Designing a minibinder against a plasmid stabilization protein

The target is a plasmid stabilization protein from the Microgenomates group, possibly just one domain of it. Its binding site spans a sheet of strands and the neighboring loops, mixing nonpolar surface with arginines and lysine.

Target sequence: MAYKIAYHRRVDKFFAHATQKERERIIKHIETIAQNPFTSYTNLSVLTGTLNGFRLRVGNIRVVYELDTKNQIIYVAKINHRGSIYTR

The starting binder, 68 residues long: QLSPAYLARLKRLAFQALVEVDSDRAADRIDRAFARLVREAERDGLSLDEAVRRLERTLRRIVREANQ

Backbone model:
Amino acid sequence: MAYKIAYHRRVDKFFAHATQKERERIIKHIETIAQNPFTSYTNLSVLTGTLNGFRLRVGNIRVVYELDTKNQIIYVAKINHRGSIYTR
Amino acid sequence: QLSPAYLARLKRLAFQALVEVDSDRAADRIDRAFARLVREAERDGLSLDEAVRRLERTLRRIVREANQ
């Protein structure tokens, strides 16, 4: 069964400033994960210390989400660009 | 072995810190700090209160440094 997807309000703010192509690409990746959330994906960086907490890489974009396995929901907590790493 | 409730508390702390940082480096540091703390808690038999205190201290430092 596919997981339902819920977006935190801060993610709505990110999407408001993203291009349509960026939004569509990000959403497609999240929807793919929702179909099979425990499958290993090559573009998924798992925070192994945080069971059910995940970090997905989509090009320069990072998506932080967690799974509610009881209710079968993906909670997308944050989306951001990686760019800040290179300004350290 | 740490109980599921014990682990859930620590996982919530780590996830909250993960949301507060933007960089891959900071996220990796959070993951390593969590894994290290869990190993210490199992090895040393830490109470949940002590484990929470240690993890919070480390995570707060990582987040502060990442956001400077």

Binder helix 1 lies against the target's sheet, a short loop passes target K78 and N80, and helix 2 runs by target R55, T48 and G49. Each step tests substitutions in the current lead, the best design so far. All structures and binding outcomes here are computer predictions, not measurements.

Step 1 is F15H+L18V+V21W. Binder F15 rests on target G53, V64, Y65, E66 and A77, L18 touches L47 and V64, and V21 hydrogen-bonds to K78 through its backbone. Computed binding goes down sharply, and no reliable pose emerges. Less nonpolar bulk in helix 1 could be responsible, as could crowding by the tryptophan.

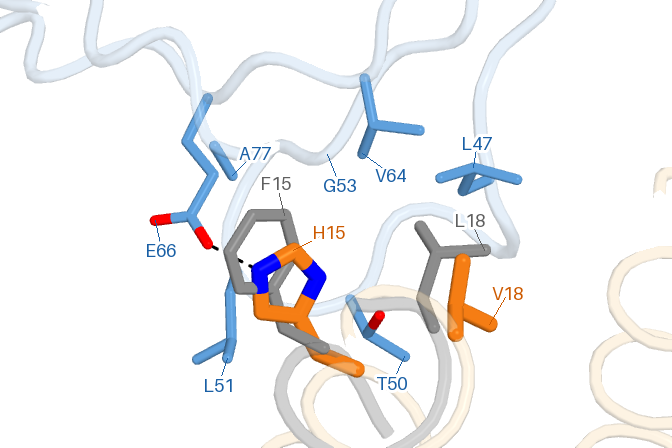
F15H and L18V near target L47, V64 and E66, with old side chains gray, new ones orange and target residues blue. Only one of the repeated predictions is pictured each time, with dashes for its possible hydrogen bonds; the text counts only contacts that most of the models share.

Step 2 is L18Y+D31A+F34Y. Binder L18 contacts target L47 and V64, D31 touches L47 and hydrogen-bonds to T48, and F34 lies against G49. Computed binding goes up a lot, making this the current lead. Y18 now covers target L47, T48 and T50 and hydrogen-bonds to the T48 backbone, while A31 sits against T48 and Y34 stays on G49. Binder F15 also reaches T50. Tyrosine may take over D31's hydrogen bonding without burying a charge, though no single substitution can be credited.

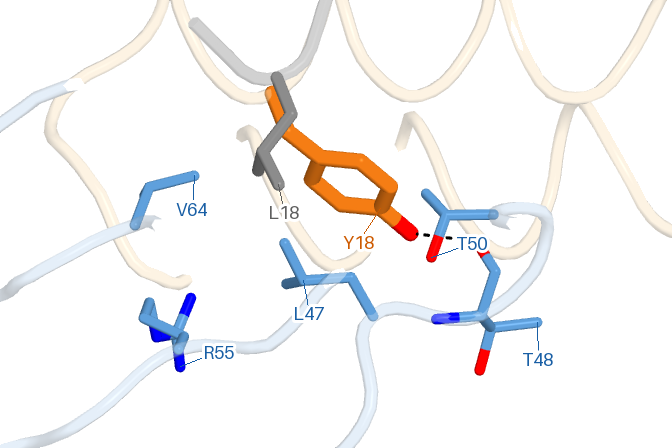
L18Y beside target L47, T48 and T50.

Step 3 tries D22G+D24H. Binder D22 forms a salt bridge with target K78 and contacts N80 and G83, while D24 pairs with R55 and R62. The result is a steep drop in computed binding, with no dependable pose. Removing two acids from a positively charged surface is the likely cause.

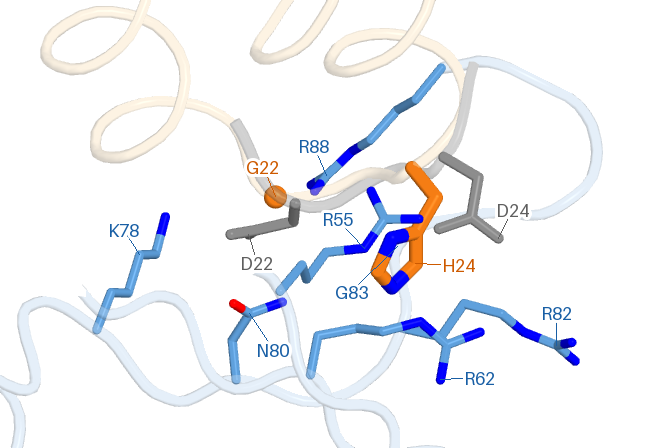
D22G and D24H, laid onto the lead's pose, near target R55, R62 and K78.

Step 4 combines F15A+V19A+D22E. Binder F15 covers the sheet, V19 leans on and hydrogen-bonds to target K78, and D22 pairs with the same lysine. Computed binding goes far down, and the binder's placement becomes uncertain. Glutamate keeps the charge, so suspicion falls on the packing lost to the alanines.

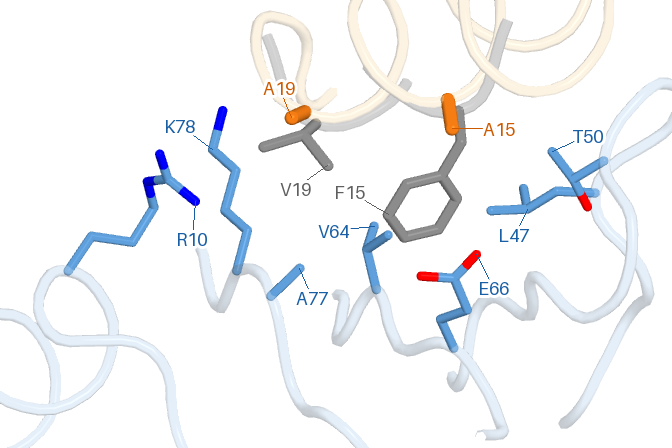
F15A and V19A, laid onto the lead's pose, near target V64, A77 and K78.

Step 5 is F15G alone, removing the ring that lies over target T50, G53, V64, Y65, E66 and A77. Computed binding plunges, leaving no trustworthy pose. The ring appears to be an anchor, although glycine may also weaken the helix.

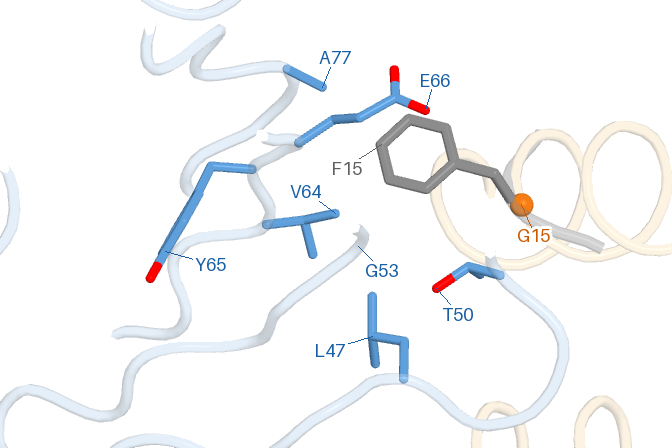
F15G, laid onto the lead's pose, facing target G53, V64 and A77.

Step 6, F15R+Y18N, replaces binder F15 on the sheet and Y18 on the target's L47 to T50 loop. Computed binding goes down heavily, and the complex cannot be modelled with confidence. Polar side chains probably cover these surfaces less well than rings do.

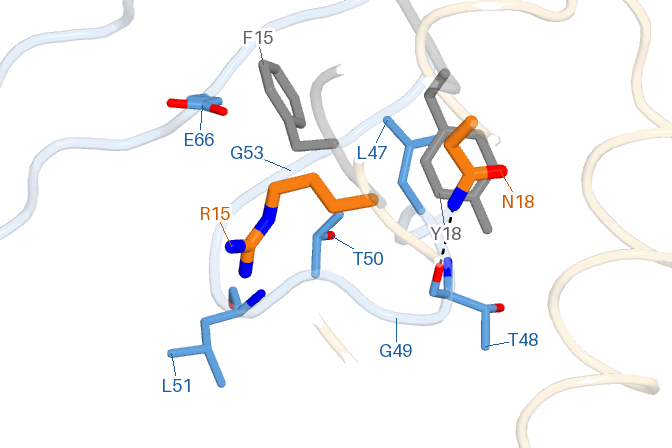
F15R and Y18N near target L47, T50 and E66.

Step 7 is A14T, where the binder's alanine only grazes target G49 and T50. Computed binding goes up substantially, and the variant takes over as the current lead. T14 settles against G49. Glycine has no side chain, so a slightly larger partner plausibly fills the space above it.

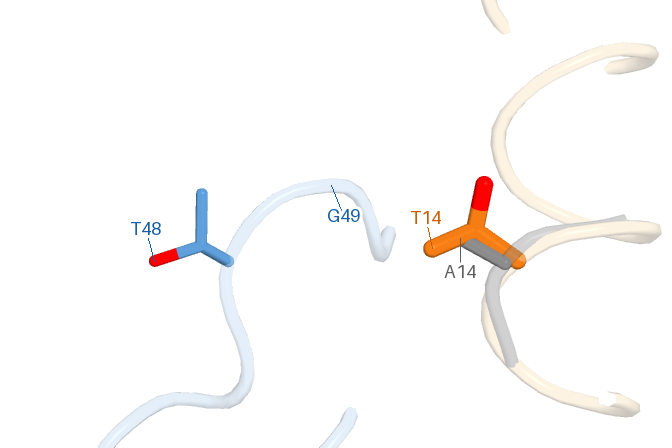
A14T next to target T48 and G49.

Step 8 makes K11Q, at a binder lysine lying against target G49 and T50. Computed binding holds about level, so K11 stays. Glutamine keeps those contacts and adds L51, suggesting that the positive charge matters little here.

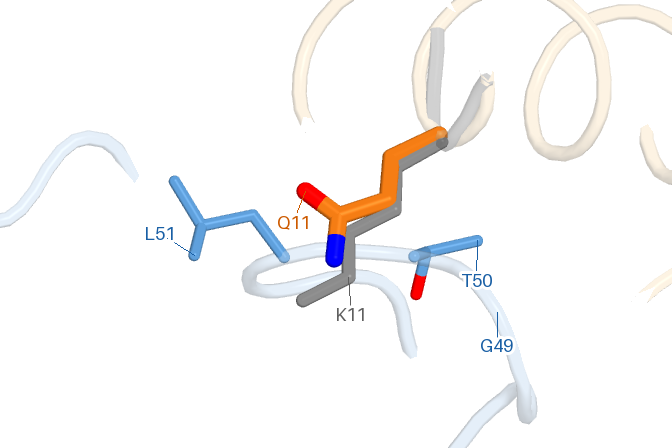
K11Q alongside target G49, T50 and L51.

Step 9 is A27E+A35L in helix 2. Binder A27 just brushes target R55, and A35 has no consistent partner. Computed binding goes up, and both substitutions enter the current lead. E27 forms salt bridges with target R55 and R62, and L35 rests on T48. Nearby, binder D24 gains R57, the backbones of Y18 and V21 bond to R62, and V21 and D22 lose their bonds to K78. An extra acid among arginines is an attractive explanation, but the leucine arrives with it.

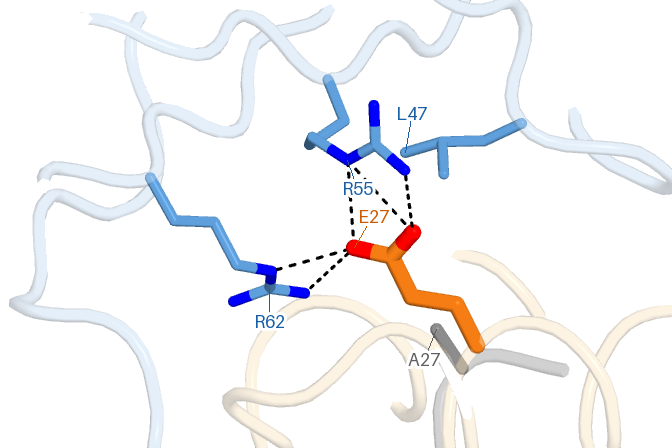
A27E near target L47, R55 and R62.

Step 10 tests D22N+L35D. Binder D22 now shares a backbone hydrogen bond with target G83, and L35 contacts T48. There is little change in computed binding, and the lead stands. N22 keeps the backbone bond and adds a hydrogen bond to target S84, while D35 hardly reaches T48. Neither original side chain seems essential, unless a gain and a loss cancel.

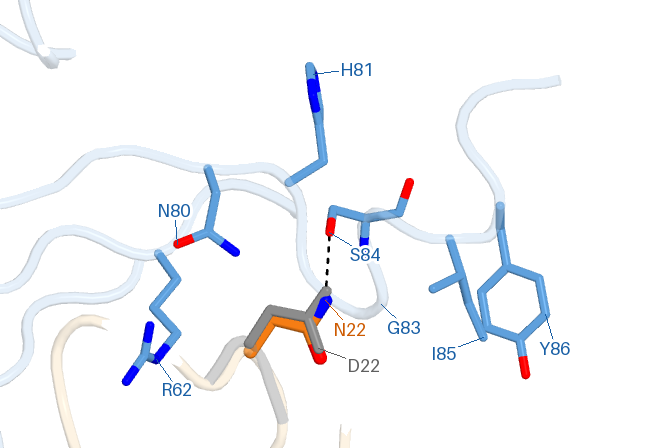
D22N near target N80, G83 and S84.

Step 11 is T14V+Y18L+D24E. Binder T14 touches target G49, Y18 spans L47, T48 and T50, and D24 pairs with R55, R57 and R82. Computed binding goes down. V14 and E24 keep their predecessors' partners, but L18 loses T48 and T50, including the hydrogen bond to T48. That points toward the missing tyrosine without isolating it.

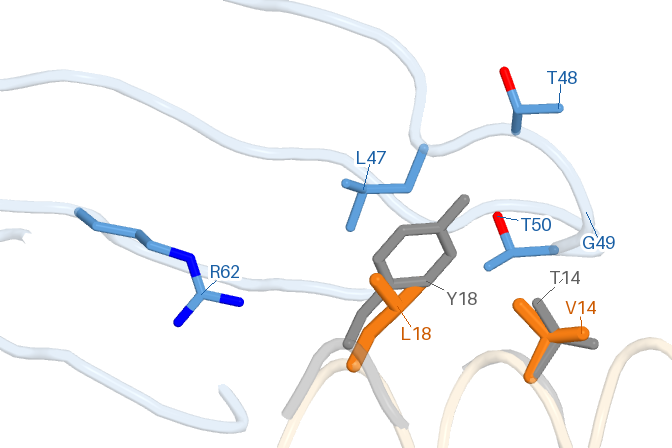
Y18L and T14V by target L47, T48, G49 and T50.

Step 12, V19I, enlarges the binder valine resting on target K78. Computed binding is essentially unchanged, and V19 is kept. Isoleucine retains K78 and also reaches target R10 and A77, so there seems to be room, though the added contact brings no clear benefit.

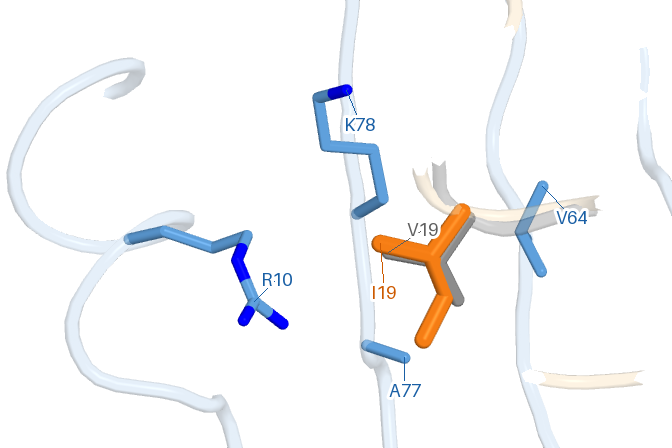
V19I among target R10, A77 and K78.

Step 13 applies F15R by itself, replacing the binder ring on the target's sheet. Computed binding goes down. R15 makes a salt bridge with target E66 but gives up the ring's packing, and one charge pair apparently cannot replace that broad contact.

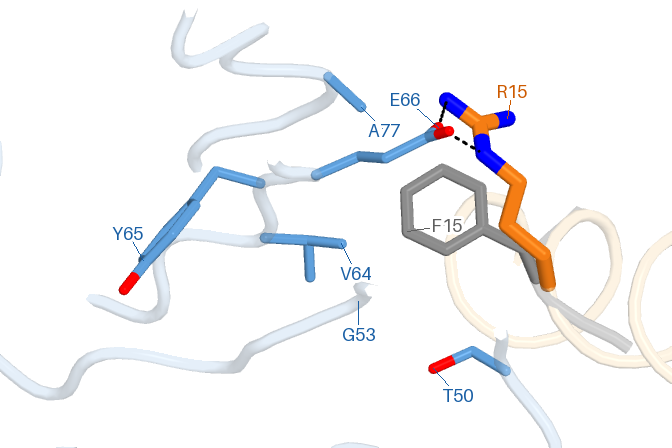
F15R facing target V64, E66 and A77.

Step 14 is F15W+E27K, changing that same ring and the binder glutamate paired with target R55 and R62. Computed binding falls a long way, with no convincing pose. Tryptophan may be too large, lysine may be repelled by the arginines, or both.

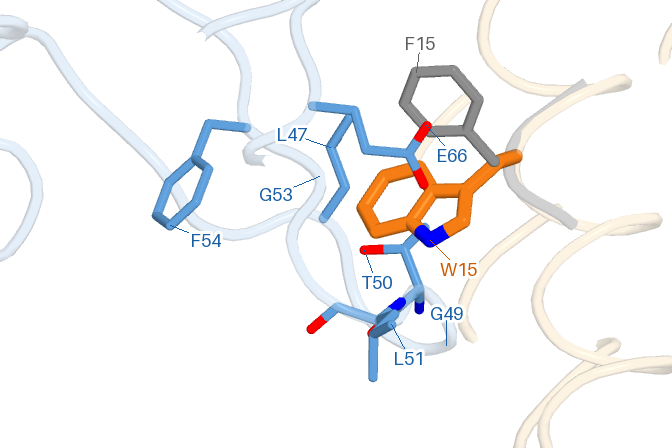
F15W, laid onto the lead's pose, near target T50, G53 and E66.

Step 15, F15L+E27A, revisits the binder's ring on the sheet and its acid beside target R55 and R62. Down goes computed binding, by a wide margin. L15 reaches only target T50 and E66, A27 scarcely meets R55, and the binder's backbone bonds to R62 disappear. Lost packing and lost charge pairing may both contribute.

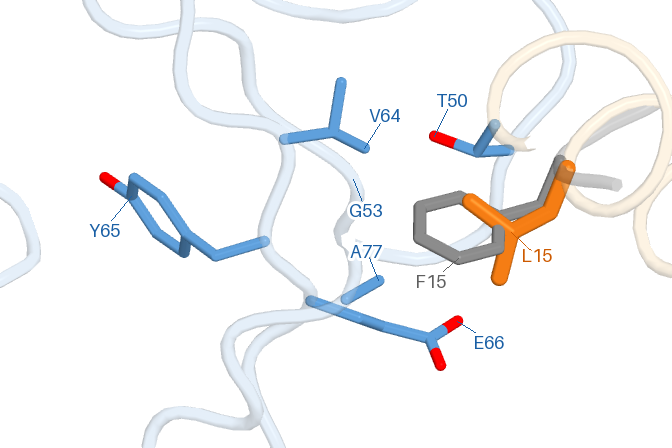
F15L over target T50, V64 and E66.

Step 16 is V19I+L35Q, at the binder residues touching target K78 and T48, respectively. Computed binding stays about where it was, as does the lead. I19 again adds target R10 and A77, and Q35 still contacts T48, so position 35 does not appear to need a hydrophobic residue.

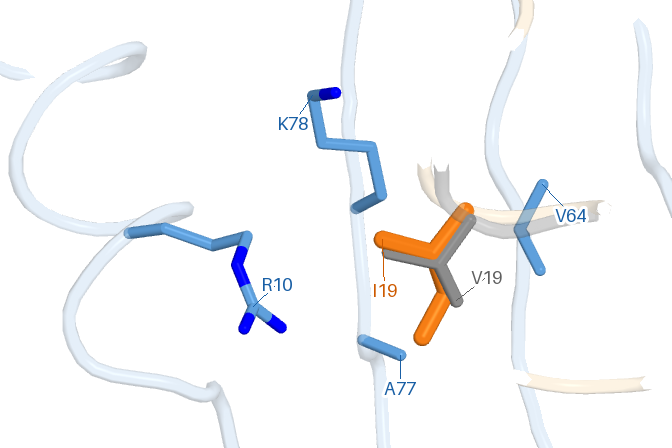
V19I beside target R10, V64, A77 and K78.

Step 17 is E20I, at a binder glutamate that only skims target K78. Computed binding shows no real change, and E20 remains. Isoleucine makes equally little contact, probably because this position lies at the edge of the interface.

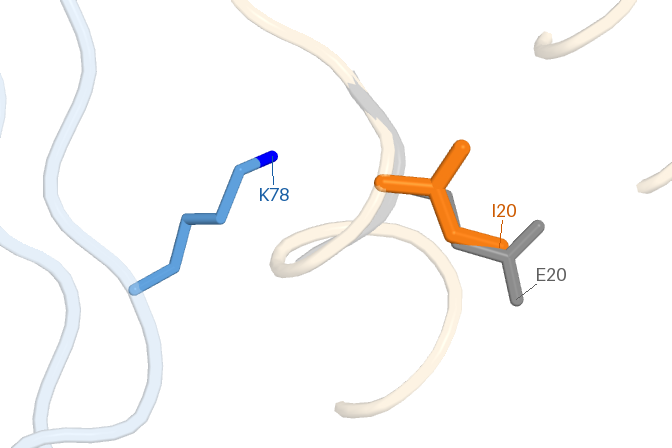
E20I near target K78.

The best design is the lead from step 9, carrying A14T+L18Y+A27E+D31A+F34Y+A35L. Its computed binding is far above that of the start, and its interface is modelled with confidence.

Final sequence: QLSPAYLARLKRLTFQAYVEVDSDRAEDRIARAYLRLVREAERDGLSLDEAVRRLERTLRRIVREANQ

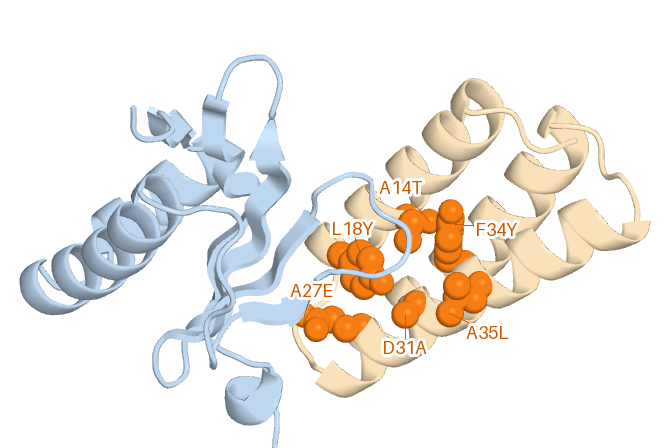
The final complex, with the target pale blue, the binder pale orange and the substituted side chains as orange spheres.

The predictions favor phenylalanine at binder position 15, lying across target G53, V64, Y65, E66 and A77. Every variant replacing it does worse, though only glycine and arginine are tested alone. Along the target's L47 to T50 loop, they favor threonine over alanine at binder 14 and, on evidence from combined substitutions, tyrosine at 18, with alanine at 31 and tyrosine at 34 alongside.

The target's R55, R57, R62 and R82 appear to want acids at binder positions 24 and 27, although neither is tested in isolation. Binder positions 11, 19, 20, 22 and 35 tolerate the alternatives seen in the level steps, with no clear gain. The changes to avoid, by these predictions, are giving up the ring at 15, shrinking the tyrosine at 18, and putting neutral or positive side chains in place of the acids facing the arginines.